Side-chain substitutions in a nanobody against a DUF3144 protein

The starting design is a nanobody (VHH) modelled with all three CDR loops against a largely helical surface of its target, a DUF3144 domain-containing protein from Pseudomonadota.

Target sequence: MSENAPAKKTFQERCDEFINVANQQHAETEVENVNTALLFSAARFNVFSTVRQFDDVEKLKEEKQKIIEYFAQRYAEMMNQNFEEYIERFDDYNPN

Starting nanobody: EVQLVESGGGLVQPGGSLRLSCAASGFTTSPPWMSWVRQAPGKGLEWVATILRTLDFTDYVDSVKGRFTISRDNAKKSLYLQMNSLRAEDTAVYYCAAQGLKSGPGGKPRDYRGQGTLVTVSS

Structure prediction before any mutation:
């Protein structure tokens, strides 16, 4: 069944699309391979979107470490938030 | 048991403002992901806004951008919707929701949604 998509996707819908791709790949390979590819791809796109904001490679070099630390901090926060949800809803995610 | 209770609805003139509140209980910590959705008379549910507990991420349906502001107080486990420049088409029952994402194998968690608070924008 195809969906009409005339409206803006919500954040949840966007996340679910990425997760669905990961689940599809997990059907064909080990979860470790999928996790590594997903994490690397996120980093790749984050760097792509960041470097587009620079006109000067020397300025980019100066900011590189701060940008890395920014993304590392945000990833840690996202991991924590997801852990808290899985802990809070443990039975929903681990049905008998 | 998780419970979400909305308040702050009422009757307001066009151009007016209201602030909705949602108290979340049954969580150990503030819910990590919360939204406002609304249902106008005779219509289906419409997503209005979403906020994450962290990351300063918010998003809104286009029809309310610039007029509505979603916020939260993690210590009080509360969600808010400041609604300014209200219009007749904003009339709806407003619900707060804690929605889940797809996970790996095994399906998706159920959504939590409160009972709603009515906002009527009328002369």
């Amino acid at each position: 069944m195809s969906e009409n998509a005339p409206a803006k996707k919500t954040f949840q819908e966007r996340c679910d699309e990425f997760i669905n791709v990961a689940n599809q790949q997990h059907a064909e390979t080990e979860v470790e391979n999928v996790n590594t590819a997903l994490l690397f791809s996120a980093a790749r796109f984050n760097v792509f979107s960041t470097v587009r904001q620079f006109d000067d490679v020397e300025k980019l070099k100066e900011e590189k470490q701060k940008i890395i630390e920014y993304f590392a901090q945000r990833y840690a926060e996202m991991m924590n938030q997801n852990f808290e949800e899985y802990i809070e809803r443990f039975d929903d995610y681990n049905p008998n | 048991e998780v419970q979400l209770v909305e308040s702050g609805g009422g009757l307001v003139q066009p151009g007016g403002s209201l602030r909705l509140s949602c108290a979340a209980s049954g969580f150990t910590t503030s819910p990590p992901w919360m939204s406002w959705v609304r249902q106008a008379p005779g219509k289906g549910l419409e997503w209005v806004a979403t906020i994450l507990r962290t990351l300063d991420f918010t998003d809104y349906v286009d029809s309310v951008k610039g007029r509505f502001t979603i916020s939260r107080d993690n210590a009080k486990k509360s969600l808010y919707l400041q609604m300014n420049s209200l219009r007749a088409e904003d009339t709806a029952v407003y619900y707060c929701a804690a929605q889940g994402l797809k996970s790996g194998p095994g399906g998706k968690p159920r959504d939590y949604r409160g009972q709603g608070t009515l906002v009527t924008v009328s002369s």

Numbering runs sequentially along each chain and follows no antibody scheme. Structures and effects alike come from comparing computed predictions, and none is measured.

In CDR1, Thr28 hydrogen-bonds to target Glu88, and Trp33 lies against target Phe11 and Gln12. CDR2 adds Leu52 and Phe57 around the same phenylalanine, while Leu55 rests on target Arg74, Glu77 and Met78. In CDR3, Leu101 meets target Gln12, Cys15 and Ile19, and Pro109 sits against target Arg89 and Tyr93. Each candidate is made from, and compared with, the best design so far, called the reference.

1. With Pro32→Leu/Leu101→Trp/Pro109→Leu, predicted binding is reduced. The original residues touch three separate patches, with Pro32 on target Gln81 and Glu85. The candidate cannot be placed reliably, so its contacts are unknown. Losing two rigid prolines or adding a bulky indole could each be responsible.

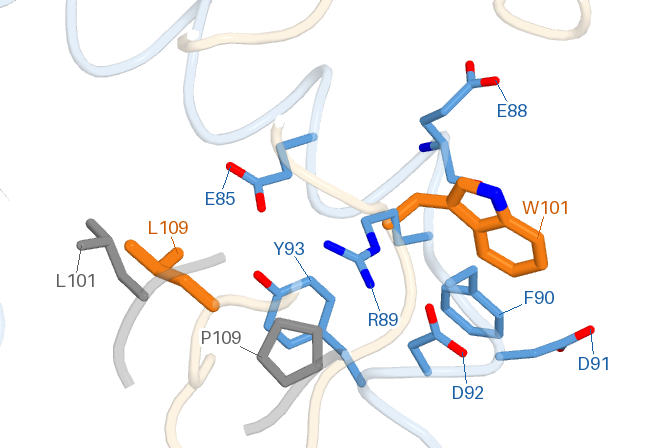
Leu101→Trp/Pro109→Leu overlaid on the reference pose, with old side chains in gray, new ones in orange and target residues, including Arg89 and Tyr93, in blue. Only one of the repeated predictions is pictured each time, with dashes for its possible hydrogen bonds; some don't hold up in repeat predictions, and the text doesn't count them.

2. Thr28→Ile is predicted to be neutral. The backbone hydrogen bond to target Glu88 survives, and packing replaces the hydroxyl's bond, suggesting that the hydroxyl is dispensable. Elsewhere, Ser103 loses its hydrogen bond to target Tyr86. Thr28 stays.

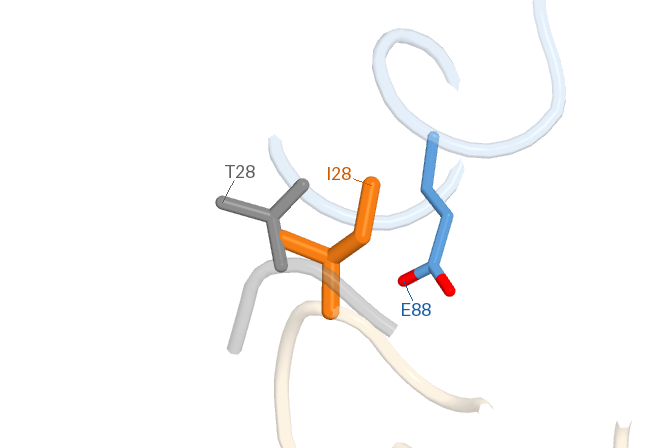
Thr28→Ile beside target Glu88.

3. Phe27→His/Leu52→Tyr/Pro109→Gln reduces predicted binding. In the reference, Phe27 only grazes target Glu88, whereas Leu52 and Pro109 both lie against aromatic rings of the target. Disturbing that packing is a plausible cause, but the candidate's pose is too uncertain to tell.

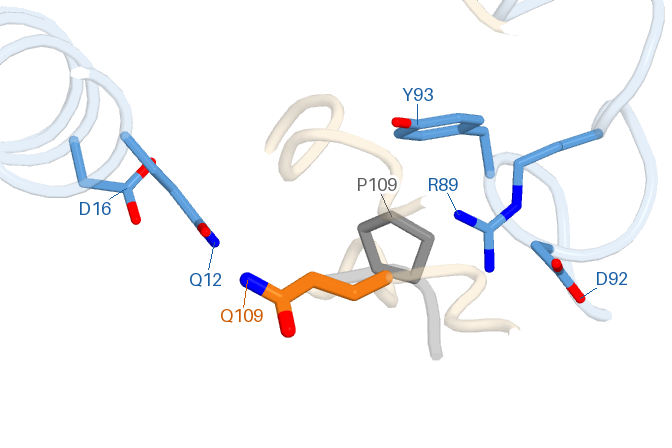
Pro109→Gln overlaid on the reference pose, near target Arg89, Asp92 and Tyr93.

4. The combination Asp59→Asn/Pro109→Tyr/Arg110→Asp is predicted to be deleterious. It removes the charge behind Asp59's salt bridge to target Lys8, enlarges residue 109, and reverses the charge at 110, whose backbone bonds to target Arg89 in the reference. No dependable pose emerges, and the three effects cannot be separated here.

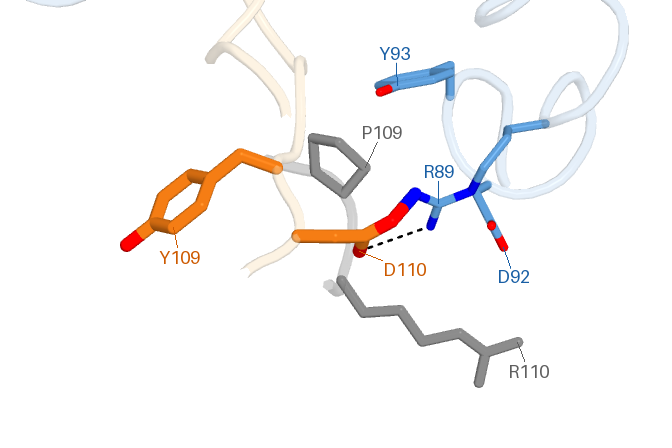
Pro109→Tyr/Arg110→Asp with target Arg89, Asp92 and Tyr93.

5. Arg110→Asp alone leaves predicted binding unchanged and is not kept. The bond to target Arg89 persists, as suits a backbone contact, and Ser103 gains packing against target Tyr86. The previous loss therefore probably involves position 59 or 109, alone or in combination.

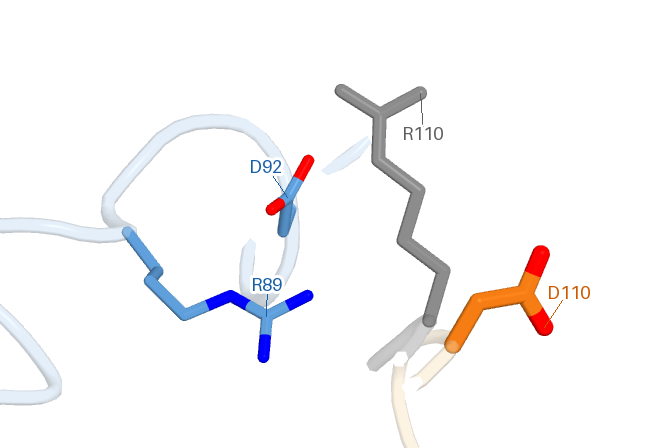
Arg110→Asp near target Arg89 and Asp92.

6. Trp33→Leu improves predicted binding and enters the reference. Leucine retains the contact with target Phe11 while giving up the one with Gln12. In CDR3, Lys108 gains a salt bridge to target Asp16, and Leu101 loses touch with target Ile19. A smaller hydrophobic side chain may fit more comfortably beside the phenylalanine and let the neighbouring loop adjust.

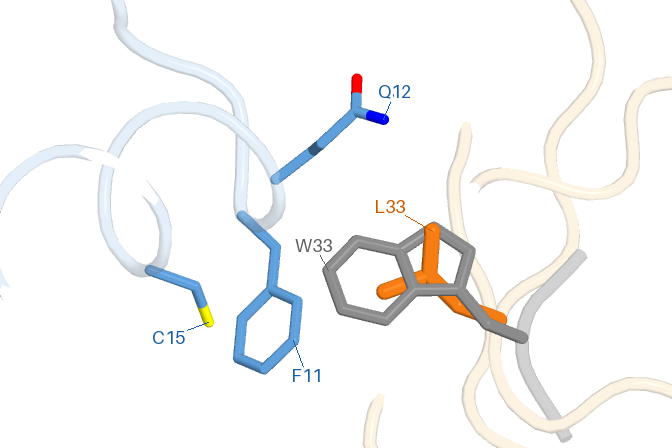
Trp33→Leu with target Phe11, Gln12 and Cys15.

7. For Phe57→Leu, predicted binding is reduced. Both side chains touch target Phe11, so the contacts alone do not explain the difference. Possibly the broad aromatic ring covers its partner better than a branched aliphatic group can.

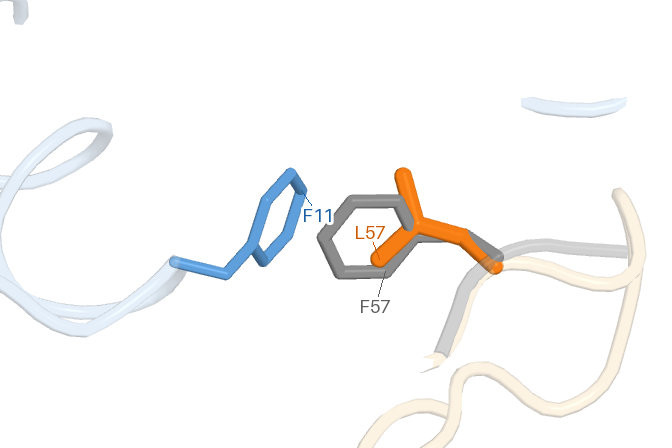
Phe57→Leu beside target Phe11.

8. Phe27→Arg/Pro32→Ser/Leu33→Val is predicted to be neutral, so the reference stands. Arg27 forms a salt bridge with target Glu85, and Ser32 hydrogen-bonds to target Gln81 and, through the backbone, Glu85. The shorter Val33, however, hardly reaches target Phe11. Polar gains may be offsetting lost hydrophobic packing, or each change may matter little.

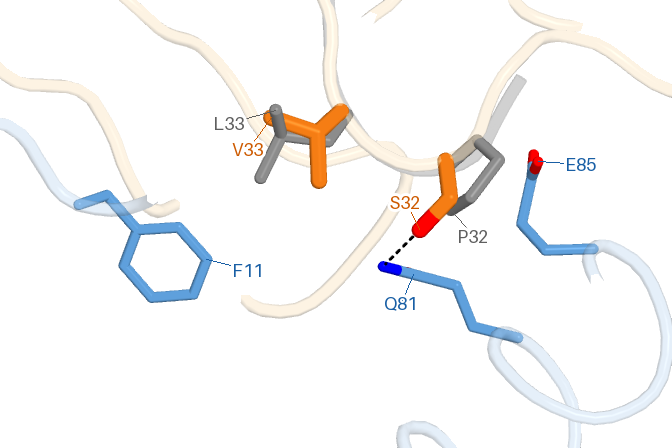
Pro32→Ser/Leu33→Val with target Phe11, Gln81 and Glu85.

9. With Leu33→Val/Leu55→Lys/Phe57→Met, predicted binding is sharply reduced. Two of the side chains around target Phe11 change at once, and a positive charge replaces the leucine lying by target Arg74 and Met78. Poorer packing and charge repulsion are reasonable suspects, though there is no trustworthy pose to check them against.

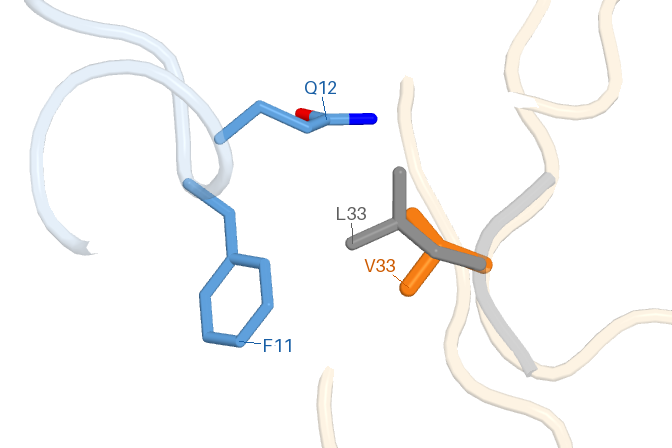
Leu33→Val near target Phe11 and Gln12.

10. Gly100→Phe is predicted to be beneficial and is carried forward. The backbone still bonds to target Gln12, and the new ring lies against target Glu85 and Arg89, probably filling space that glycine leaves empty. Charged side chains have methylene groups that a ring can rest on, and arginine also favors aromatic faces. Meanwhile, Arg110 and Tyr112 lose contacts with target Arg89, Gly104 gains a backbone bond to target Asn23, and Thr29 takes over Thr28's side-chain bond to target Glu88.

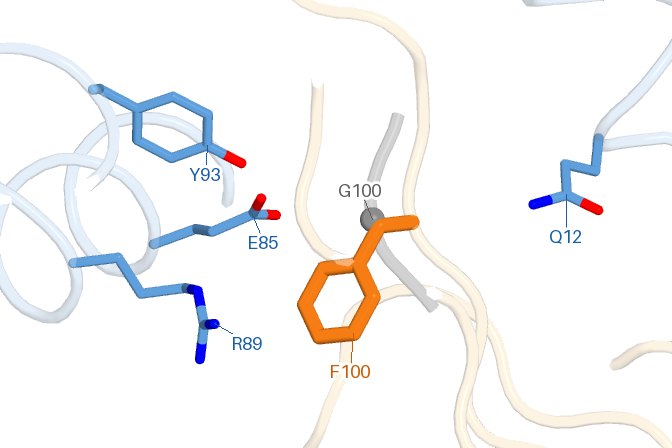
Gly100→Phe among target Gln12, Glu85, Arg89 and Tyr93.

11. After Gly106→Tyr, predicted binding is unchanged. Glycine has no consistent partner, while tyrosine reaches target Pro95 in a loop near the chain's end. That contact may be too peripheral to help, and Gly106 remains.

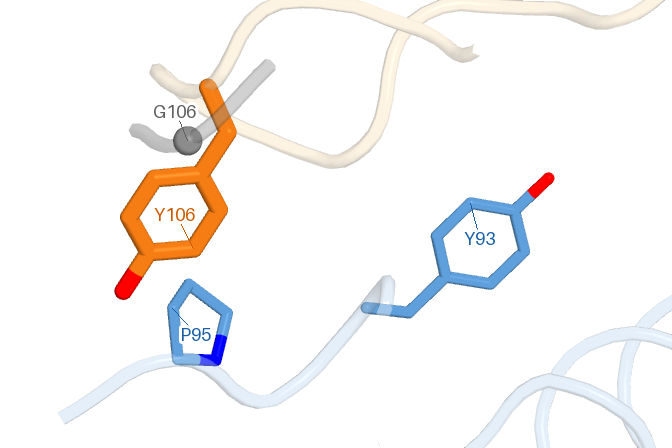
Gly106→Tyr with target Tyr93 and Pro95.

12. Arg53→Ser is predicted to be neutral and is not adopted. Arginine's salt bridge to target Glu84 and packing on target Gln81 give way to a hydrogen bond with that glutamine. Thr54 adds packing there, and Thr28 regains its side-chain bond to target Glu88. The salt bridge thus appears replaceable.

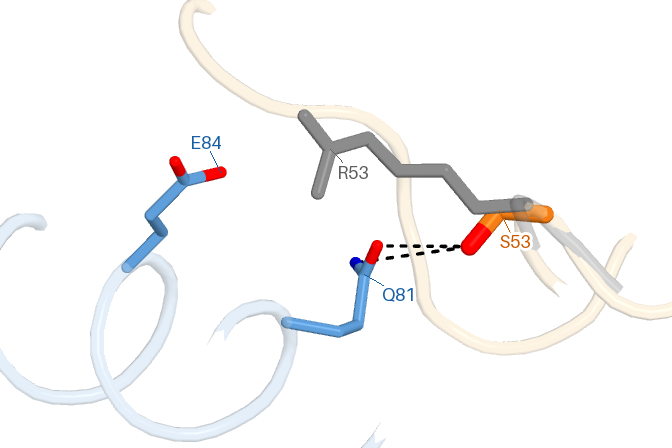
Arg53→Ser near target Gln81 and Glu84.

13. Leu101→Tyr is predicted to be strongly deleterious. In the current reference, leucine nestles against target Gln12, Cys15 and, once again, Ile19. Tyrosine instead meets target Phe11 and Cys15, and hydrogen bonds disappear between Ser103 and target Tyr86 and between Asp111 and target Gln12. The longer, polar-tipped ring probably fits poorly in leucine's place and unsettles CDR3.

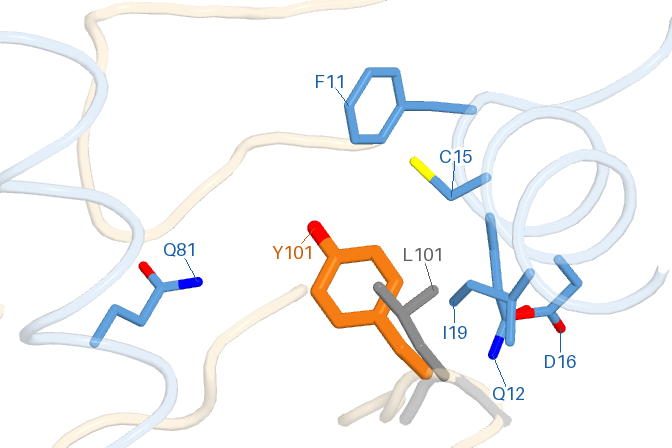
Leu101→Tyr among target Phe11, Gln12, Cys15 and Ile19.

14. Leu55→Gln/Phe100→Ser/Lys102→Asn reduces predicted binding. Gln55 makes no lasting contact where leucine covers target Arg74, Glu77 and Met78. Ser100 trades packing on target Glu85 and Arg89 for hydrogen bonds, while Asn102 preserves most of lysine's contacts with target Asp16, Ile19 and Asn20. Lost nonpolar packing at 55, 100 or both is the likeliest cause, and a new salt bridge from Asp56 to target Arg74 does not rescue the candidate.

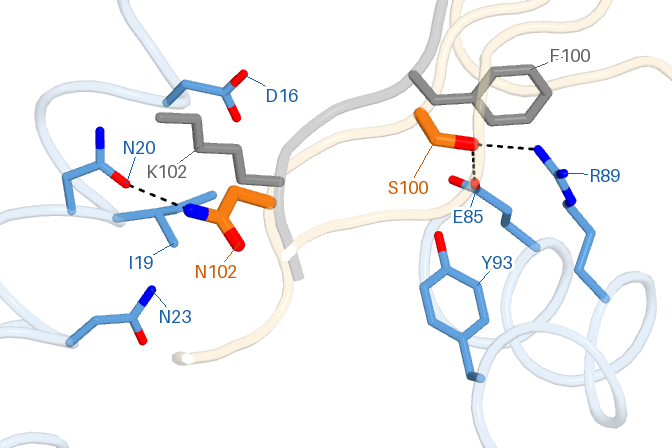
Phe100→Ser/Lys102→Asn with target Asp16, Asn20, Glu85 and Arg89.

15. Tyr112→Lys makes no real difference to predicted binding, and tyrosine stays. It only brushes target Arg89 in this reference, so little packing is at stake. Lysine puts a like charge near that arginine, perhaps tolerated because it is flexible and screened by water.

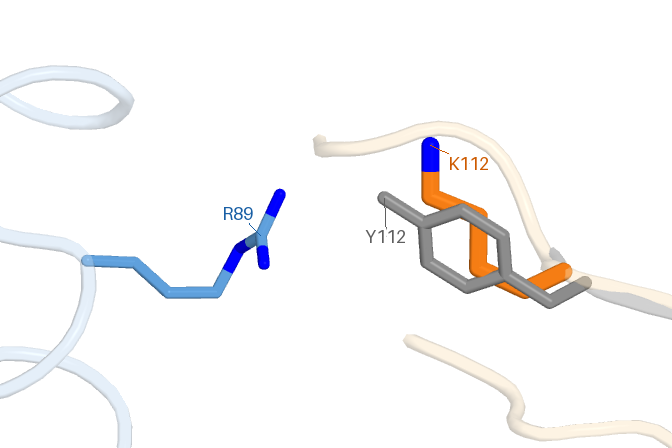
Tyr112→Lys beside target Arg89.

16. Thr28→Ala is predicted to be neutral and is set aside. Alanine keeps both the backbone bond and the packing with target Glu88, although Gly104 loses its bond to target Asn23. As with isoleucine, the side chain seems secondary at this position.

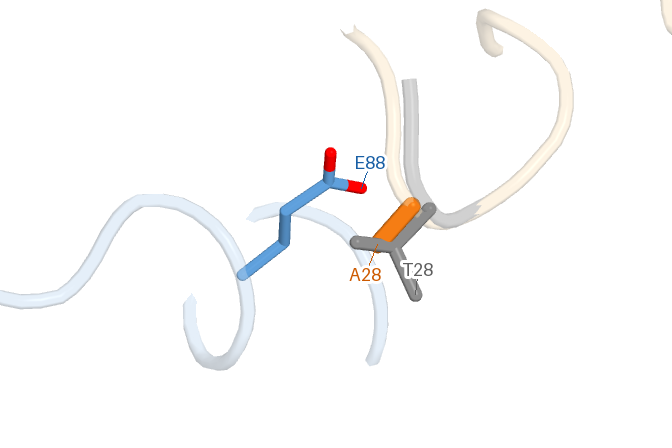
Thr28→Ala beside target Glu88.

17. With Thr29→Ser/Pro32→Gly/Pro109→Ser, predicted binding is improved, and all three join the reference. Ser29 preserves the hydrogen bonds to target Glu88, Gly32 only skims target Gln81 and Glu85, and Ser109 stays on target Tyr93 but leaves Arg89. Pro105 now reaches target His26, and Lys108 exchanges its salt bridge to target Asp16 for a backbone-to-backbone bond with target Asp92, while Gly104 releases target Asn23. Removing prolines may let the loops settle differently, but no single substitution can be credited.

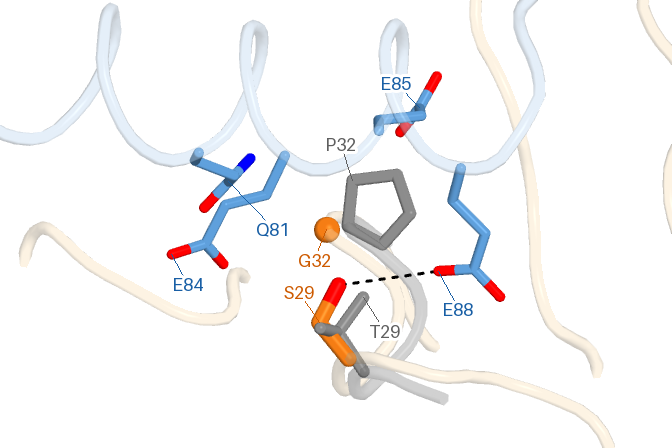
Thr29→Ser/Pro32→Gly with target Gln81, Glu84, Glu85 and Glu88.

18. Phe27→Leu/Ser29→Arg/Pro105→Ser is predicted to be deleterious. Residue 27 stays marginal, while Arg29 abandons the hydrogen bonds to target Glu88 for a salt bridge with target Glu84. Ser105 replaces proline's packing on target Asn23 and His26 with hydrogen bonds. Either exchange could cost more than it returns, and Leu27 might also alter the loop's shape.

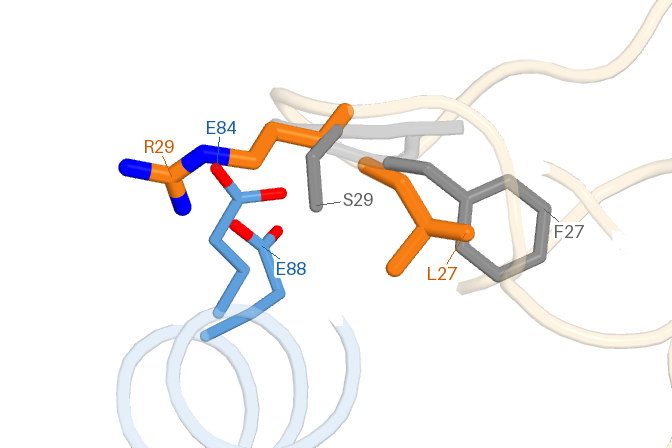
Phe27→Leu/Ser29→Arg near target Glu84 and Glu88.

The best design overall is candidate 17, which carries Thr29→Ser/Pro32→Gly/Trp33→Leu/Gly100→Phe/Pro109→Ser. Its predicted binding is greatly improved over the start, and its interface is modelled with confidence.

Final nanobody: EVQLVESGGGLVQPGGSLRLSCAASGFTSSPGLMSWVRQAPGKGLEWVATILRTLDFTDYVDSVKGRFTISRDNAKKSLYLQMNSLRAEDTAVYYCAAQFLKSGPGGKSRDYRGQGTLVTVSS

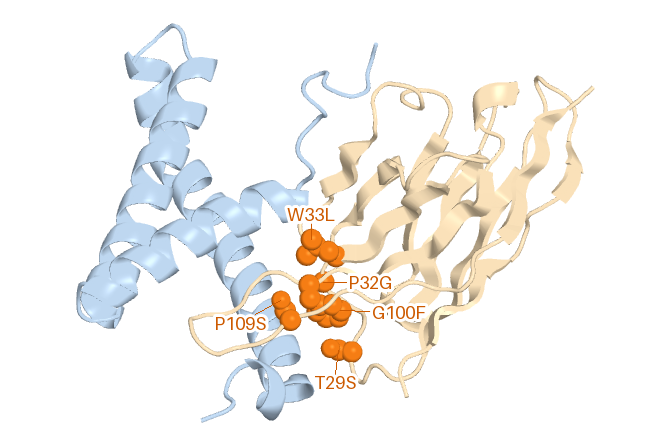
The final complex, with the target in pale blue, the nanobody in pale orange and side chains that differ from the start as orange spheres.

Against this target, the predictions favor hydrophobic side chains of well-matched size. Target Phe11 is surrounded by binder Leu33, Leu52 and Phe57, with leucine preferred over tryptophan at 33 and phenylalanine over leucine at 57. In CDR3, they favor Phe100 against target Glu85 and Arg89, and Leu101 against target Gln12, Cys15 and Ile19. Leu55 by target Met78 also looks worth keeping, though it is only ever changed alongside other residues.

Around this core, the favored design hydrogen-bonds from Ser29 to target Glu88, and through backbone contacts at 100, 102 and 103 to target Gln12, Asp16 and Asn23. Small residues at 29, 32 and 109 are favored as a set, while binder positions 28, 53, 106, 110 and 112 tolerate the substitutions tried. The predictions argue against a large aromatic at 101 and, less directly, against trading nonpolar packing for extra hydrogen bonds or salt bridges.